User: The target is a PTS EIIB type-1 domain-containing protein from Neiella.

Target sequence: MNEQDINAMISQLGGKSNINSVMACATNRLRFTLEQDEELDVQALTKLPCVNAVMQPQTKVVHLLLNEDASPWAAKLIAQLDN

Starting nanobody, numbered sequentially: DVQLVESGGGLVQAGGSLRLSCAASGFTVENFFEYWGRQAPGKGREWVSGIIPSSGVIAYASSVKGRFTISRDNAKNTLYLQMNNLKPEDTALYYCVKIRLANGGIFDRRRSISYWGQGTQVTVSS

The predicted pose of the binder on its target:
């Protein structure tokens, strides 16, 4: 996990203002809720080097399966989104 | 009411060590994300290290990994940052932050409340 990967993930989710919530909901899974999802590019998210899969189980809810532990990702995301 | 007070900063030579403390009052340790940030002169804020007390999750910025250790004393409600092998580029105002998370440890920008300390200065001379 590096700064470029964090910034890319935030950007592909529509930026800080589009991310309403985040949590590590499983060992390798991040759950986001978004303000809007009409411009969400699932293929671009899947191309991120840290992301193994993208799921949208319901409107404005996105799960990212990562290739590493999600908890450190969640911690850094929370700190950047709180900024 | 919640208050955060940082201490332990000062002037130290390169290669030296400091231990920062962030004493918190007025709240429980549950559902909080805590982290250290820093701001060097003329630069933006940089996240340094964070810990979630309920789960014990710890993360570090790559620039400090292996040199800094974050820890917490729950009985004293105090967050620590042990800084070893300090470098001149570590010179900054160091501040602690606590973010009240929603149920289940969820960060929600509309419901989560963040509390910030005023910071403690660390200056590392070459």
């Amino acid at each position: 996990m590096n700064e470029q990967d964090i910034n890319a993930m935030i950007s592909q989710l529509g930026g800080k203002s589009n991310i309403n919530s985040v949590m590590a909901c499983a060992t390798n899974r991040l759950r986001f809720t978004l303000e809007q999802d009409e411009e969400l590019d699932v293929q671009a998210l899947t191309k991120l080097p840290c992301v193994n899969a993208v799921m949208q189980p319901q409107t404005k809810v996105v799960h990212l399966l990562l290739n590493e532990d999600a908890s450190p990702w969640a911690a850094k995301l929370i700190a950047q989104l709180d900024n | 009411d919640v208050q955060l007070v940082e201490s332990g900063g000062g002037l130290v030579q390169a290669g030296g060590s400091l231990r920062l403390s962030c004493a918190a009052s007025g709240f429980t340790v549950e559902n909080f994300f805590e982290y250290w940030g820093r701001q060097a002169p003329g630069k933006g804020r940089e996240w340094v290290s964070g810990i979630i007390p309920s789960s014990g999750v710890i993360a570090y910025a790559s620039s400090v990994k292996g040199r800094f250790t974050i820890s917490r004393d729950n009985a004293k409600n105090t967050l620590y940052l042990q800084m070893n092998n300090l470098k001149p580029e570590d010179t900054a105002l160091y501040y602690c932050v606590k973010i009240r998370l929603a149920n289940g440890g969820i960060f929600d920008r509309r419901r989560s409340i963040s509390y910030w300390g005023q910071g403690t200065q660390v200056t590392v001379s070459s």

Reply: Every structure and outcome here comes from comparing computed predictions, not from measurement.

User: Do G to L at position 104 and R to Y at position 109 together improve or spoil binding?

Reply: They are predicted to spoil it badly. In the parent, meaning the best design so far, CDR3 residue R109 hydrogen-bonds to the backbone of target K16 and N20, while G104 grazes target M23. The variant has no reliable pose, so neither mutation can be singled out.

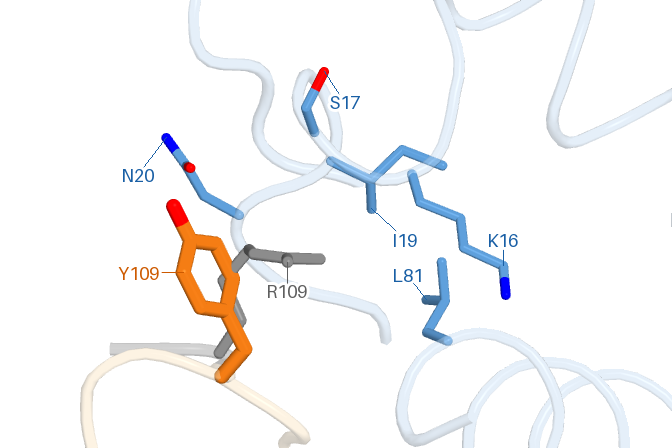
R to Y at position 109 near target K16 and N20, with the old side chain gray, the new one orange and target residues blue. In every panel, a dashed line is a polar contact in that particular model; the text follows the consensus of the predictions, so the two can differ.

User: Do F to V at position 107 and R to E at position 109 affect recognition of the target?

Reply: Yes, predicted recognition is severely compromised. The parent's F107, in CDR3, nestles against target V22, I78, L81 and D82. Valine offers less hydrophobic surface, and glutamate reverses the charge at 109. Either could explain why the variant cannot be placed with confidence.

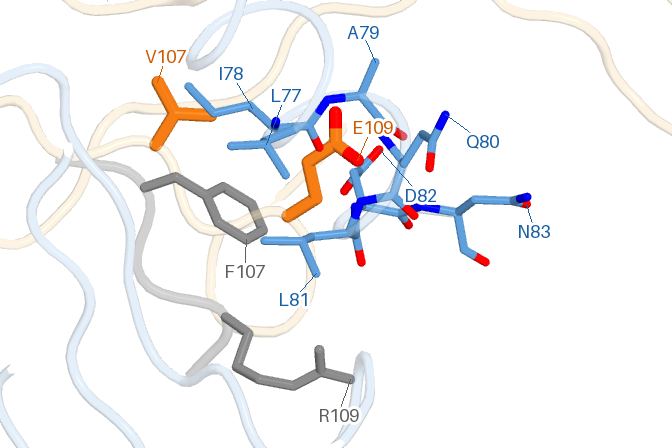
F to V at position 107 and R to E at position 109, overlaid on the parent's pose near target I78, L81 and D82.

User: With L to H at position 101 and I to T at position 106, is the variant stronger or weaker than the parent?

Reply: Neither, it is predicted to be about on par, so the parent stays. In CDR3, H101 loses leucine's faint touch on target I78, while T106 still meets M23. Binder Y35, A59 and W116 gain contacts with target D82, K76 and N83 respectively, but F107 stops packing against V22.

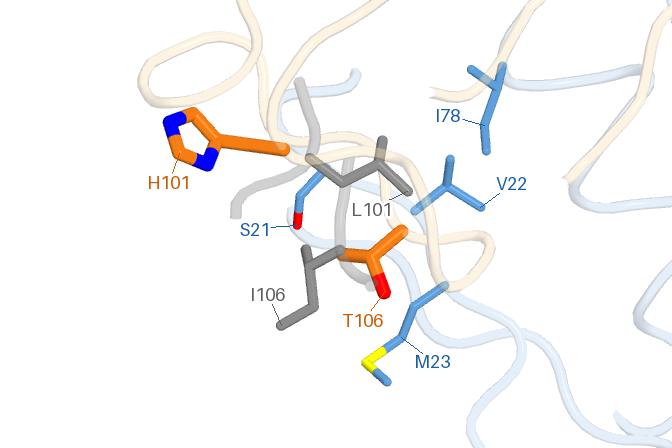
L to H at position 101 and I to T at position 106, near target M23 and I78.

User: Do F to N at position 107 and R to K at position 110 make a better or worse binder?

Reply: A far worse one in the prediction, with no dependable pose. Small, polar asparagine seems a poor replacement for a ring on a mostly hydrophobic patch. Lysine keeps the charge behind the salt bridge from CDR3's R110 to target E35, though its own effect is not isolated.

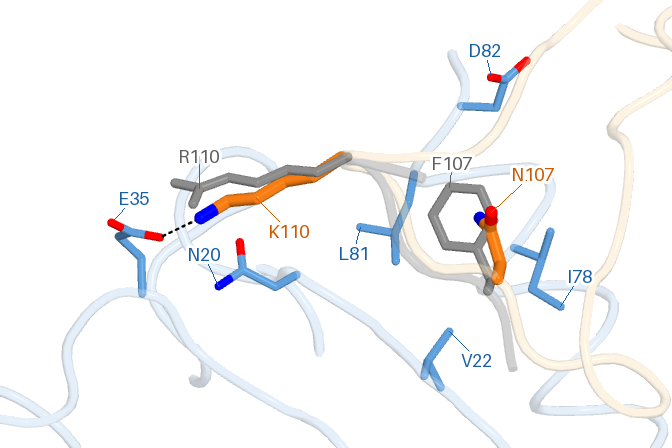
F to N at position 107 and R to K at position 110, near target V22, E35 and I78.

User: What's the verdict on F to H at position 107 with R to D at position 109?

Reply: Unfavorable: much weaker predicted binding, and no settled placement. Histidine is aromatic but more polar than phenylalanine. Aspartate's side chain cannot donate a hydrogen bond to the backbone of target K16 as arginine's does. Both mutations may contribute.

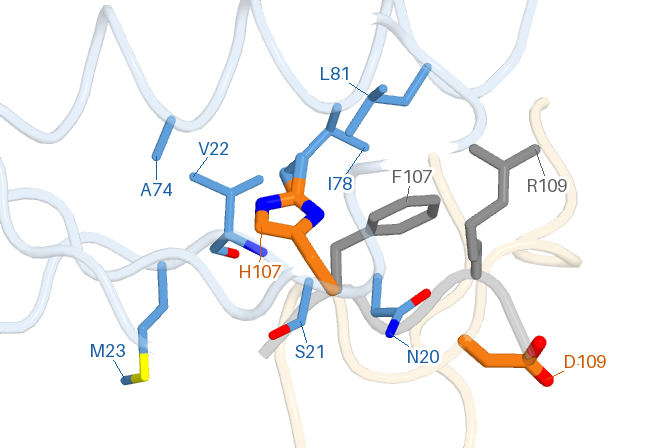
F to H at position 107 and R to D at position 109, near target N20, V22 and I78.

User: How does F to T at position 107 alone change engagement with the target?

Reply: It greatly weakens predicted engagement, leaving the pose uncertain. Losing the ring is therefore damaging by itself. Threonine is probably too short and polar to span the space between the target's strand at V22 and its helix at I78 and L81.

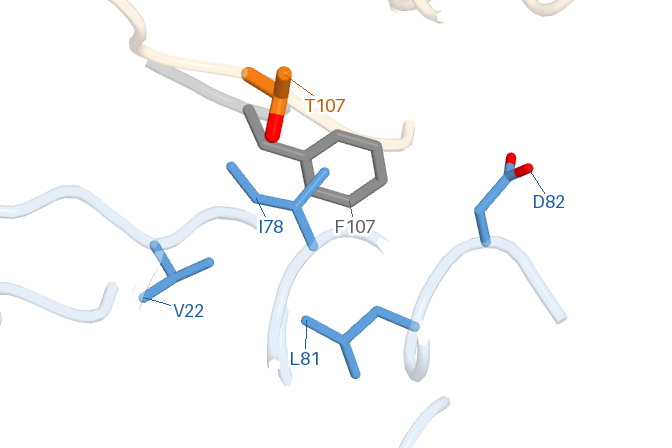
F to T at position 107, among target V22, I78, L81 and D82.

User: Does G to Y at position 105 tend to improve or spoil binding?

Reply: It seems to do neither in the prediction, and is not kept. Tyrosine rests against target M23, which the CDR3 glycine only brushes, so added contact does not necessarily bring a gain.

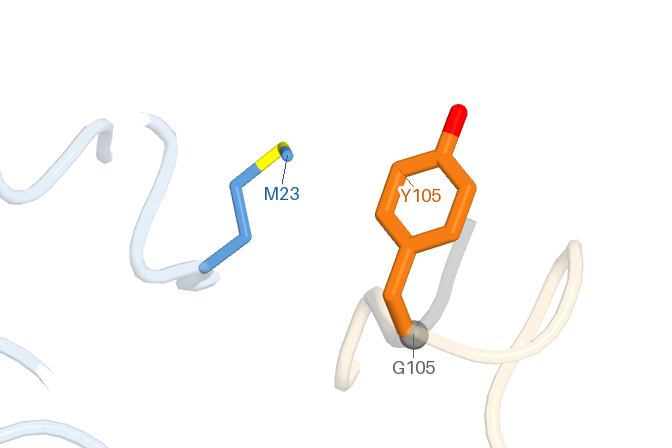
G to Y at position 105, beside target M23.

User: Do F to I at position 107 and S to R at position 114 affect recognition?

Reply: Yes, modelled recognition is compromised, and no trustworthy pose emerges. Isoleucine is hydrophobic but lacks the flat ring, while bulky arginine may disrupt the hydrogen bond from CDR3's S114 to target D82. Their effects cannot be separated.

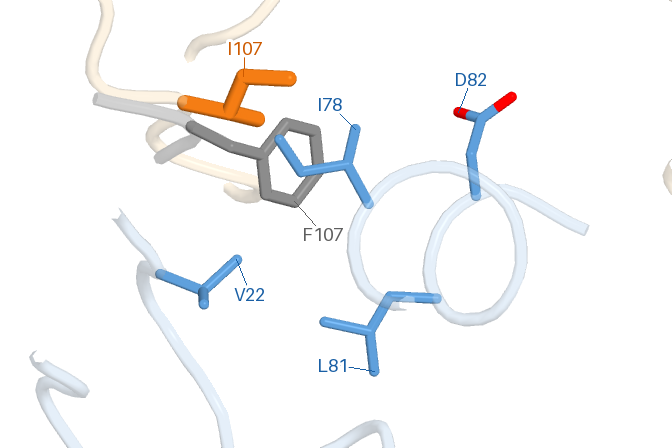
F to I at position 107, among target V22, I78, L81 and D82.

User: Is the variant with V to Q at position 57 and I to K at position 99 stronger or weaker?

Reply: Weaker, as modelled. In the parent, V57 in CDR2 lies against target S71, and I99 in CDR3 against D82. Longer polar side chains may fit these spots poorly, even with lysine near an acid, but the variant's pose is too uncertain to tell.

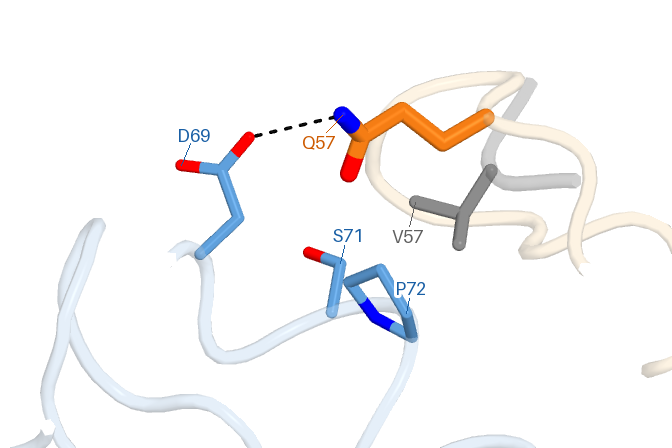
V to Q at position 57, near target D69, S71 and P72.

User: Does V to S at position 57 make a better or worse binder?

Reply: Neither; predicted binding stays comparable, and the starting design remains the parent. Serine trades valine's packing against target S71 for a hydrogen bond to it, apparently an even exchange.

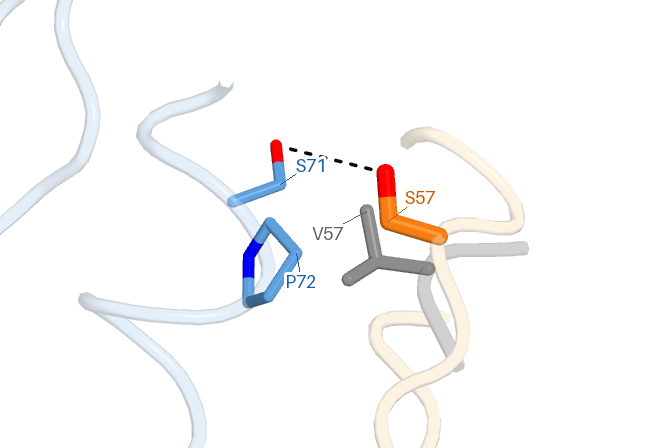
V to S at position 57, near target S71 and P72.

User: What's the verdict on I to E at position 106?

Reply: Favorable: stronger predicted binding, and this variant becomes the parent. Isoleucine only contacts target M23. Glutamate keeps that contact, lies against and hydrogen-bonds to target S21, and forms a salt bridge with R31. Its carbon stem likely preserves the packing while its carboxylate satisfies polar partners on the target's strands.

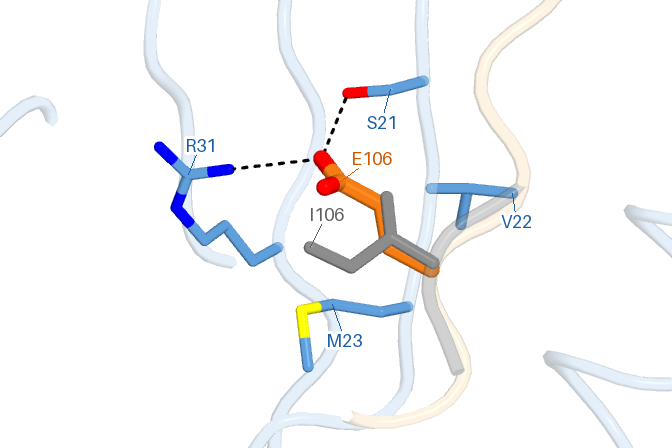
I to E at position 106, near target S21, M23 and R31.

User: How does R to F at position 109 change engagement?

Reply: It weakens computed engagement. In the new parent, arginine's side chain hydrogen-bonds to the backbone of target K16 and I19. Phenylalanine cannot, though it keeps the main-chain bond to target N20 and leans on I19, N20 and L81. Binder F107 also loses contact with L81. Gains by binder Y35 at target D82 and N83, and by binder R45 at N83, apparently fail to compensate.

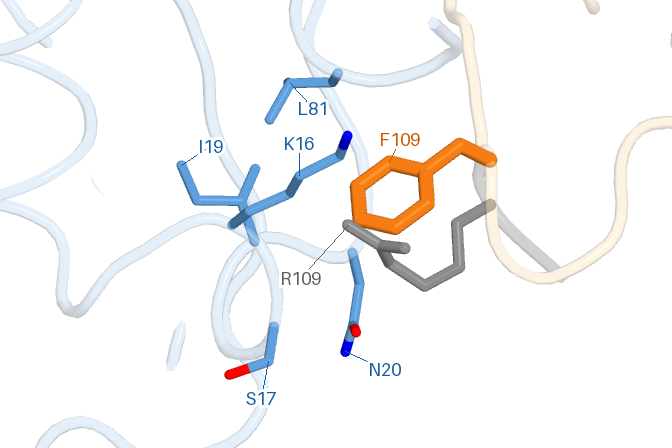
R to F at position 109, near target K16, I19, N20 and L81.

User: Do E to R at position 106 and D to I at position 108 improve or spoil binding?

Reply: They are expected to spoil it. R106 still lies against target S21 and M23, but loses the hydrogen bond and puts positive charge near R31, probably turning attraction into repulsion. I108 only skims target N20 and S21, whereas aspartate rests on S21, so it may share the blame.

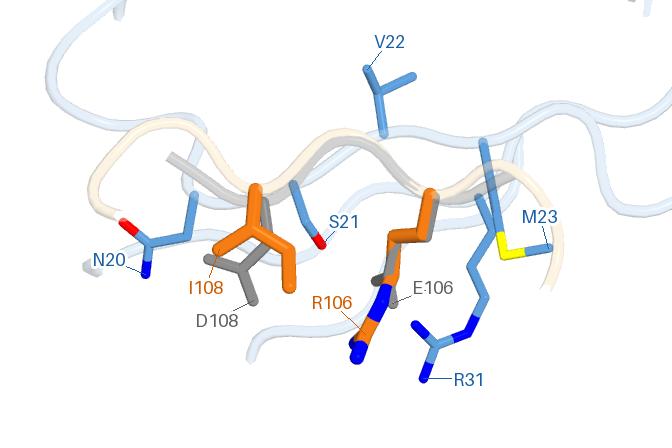
E to R at position 106 and D to I at position 108, near target S21, M23 and R31.

User: Does R to Y at position 109, on its own, affect recognition?

Reply: Yes, predicted recognition is compromised. Tyrosine sits against target N20 and keeps the main-chain bond there, but the bonds to the K16 and I19 backbone vanish. Binder R45 gains a hydrogen bond to target N83. As with phenylalanine, a ring seems unable to replace arginine's flexible reach and hydrogen-bond donors.

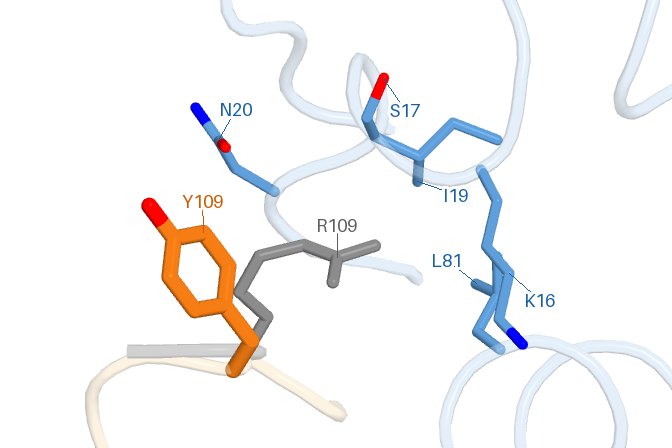
R to Y at position 109, near target K16, I19 and N20.

User: Is the variant with E to P at position 106 and D to H at position 108 stronger or weaker?

Reply: Weaker, by prediction. Proline keeps contact with target M23 but gives up the S21 hydrogen bond and R31 salt bridge, while histidine meets S21 as aspartate does. Losing glutamate's polar contacts is the likely cause, although proline's rigidity or the lost charge at 108 could matter too.

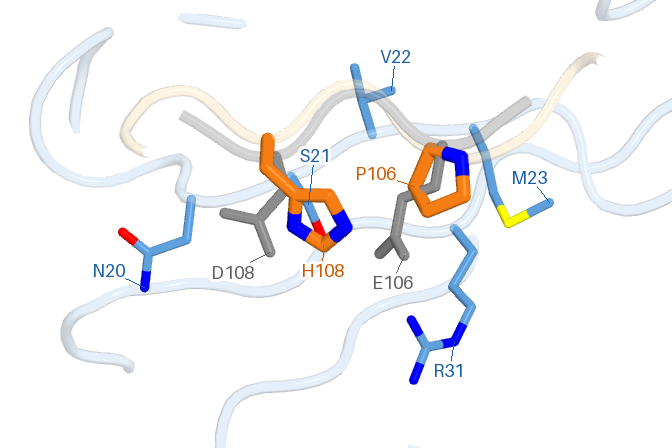
E to P at position 106 and D to H at position 108, near target S21, M23 and R31.

User: Does I to L at position 52 make a better or worse binder?

Reply: A better one in the prediction, and it becomes the parent, retaining E106. Both side chains at this CDR2 position sit against S71 and A75 on the target's helix. Leucine's different branching may fit more comfortably, but the unchanged contacts do not explain the gain.

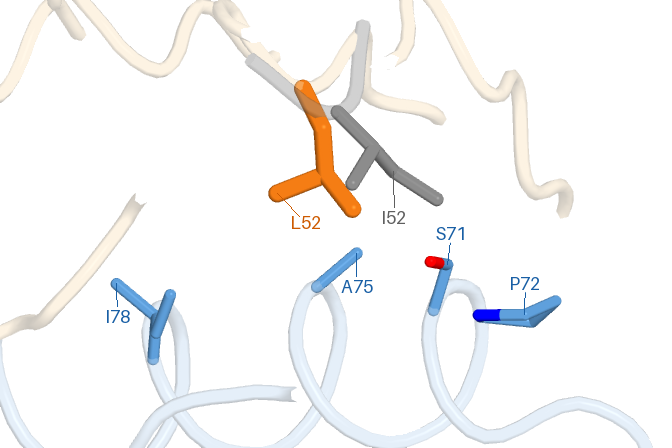
I to L at position 52, near target S71 and A75.

User: What's the verdict on I to P at position 58 with F to Y at position 107?

Reply: Favorable: stronger predicted binding, and both mutations are kept. Tyrosine preserves phenylalanine's main-chain bond to target V22 and its packing against V22, I78, L81 and D82. Position 58 in CDR2 has no stable target contact before or after, but neighboring V57 loses touch with target S71 and P72, perhaps because proline reshapes the loop. The contacts do not explain the improvement, and neither mutation can take sole credit.

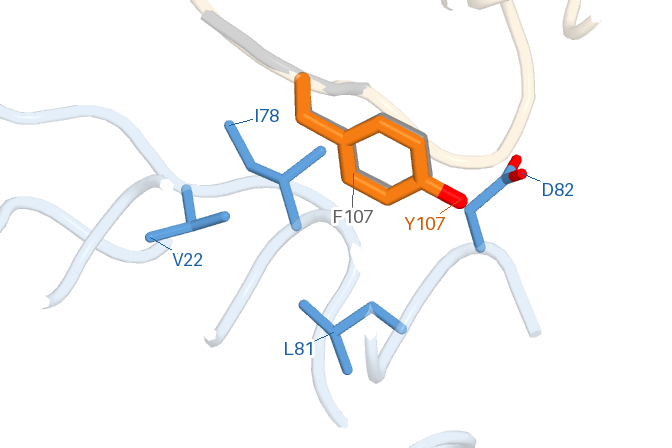
F to Y at position 107, among target V22, I78, L81 and D82.

User: Which design is best overall?

Reply: The one combining I to L at position 52, I to P at position 58, I to E at position 106 and F to Y at position 107. It is predicted to bind far better than the start, with a confidently modelled interface.

Final sequence: DVQLVESGGGLVQAGGSLRLSCAASGFTVENFFEYWGRQAPGKGREWVSGILPSSGVPAYASSVKGRFTISRDNAKNTLYLQMNNLKPEDTALYYCVKIRLANGGEYDRRRSISYWGQGTQVTVSS

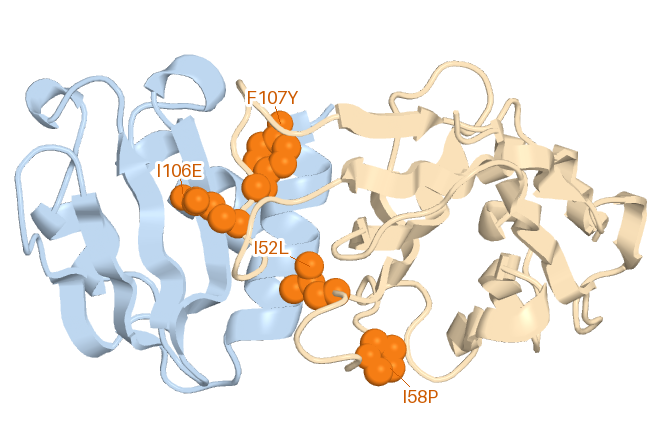
The whole final complex, with the target pale blue, the binder pale orange and side chains that differ from the start as orange spheres.

User: What does this target want from a binder?

Reply: The predictions favor a CDR3 that pairs its backbone with target N20 and V22 and places a large aromatic side chain at 107, phenylalanine or tyrosine, between strand and helix. They favor arginine at 109 to donate hydrogen bonds to the target's backbone, and glutamate at 106 to meet target S21 and R31.

Along the target's helix, leucine is preferred to isoleucine at binder position 52. Binder F33, Y35, W47 and I99 add packing, S114 hydrogen-bonds to target D82, and R110 pairs with target E35, though none of these is tested alone. Serine at 57 and tyrosine at 105 are tolerated without benefit.

The predictions argue against smaller side chains at 107, aromatic ones at 109 and, from paired mutations only, acids at 109 and arginine or proline at 106.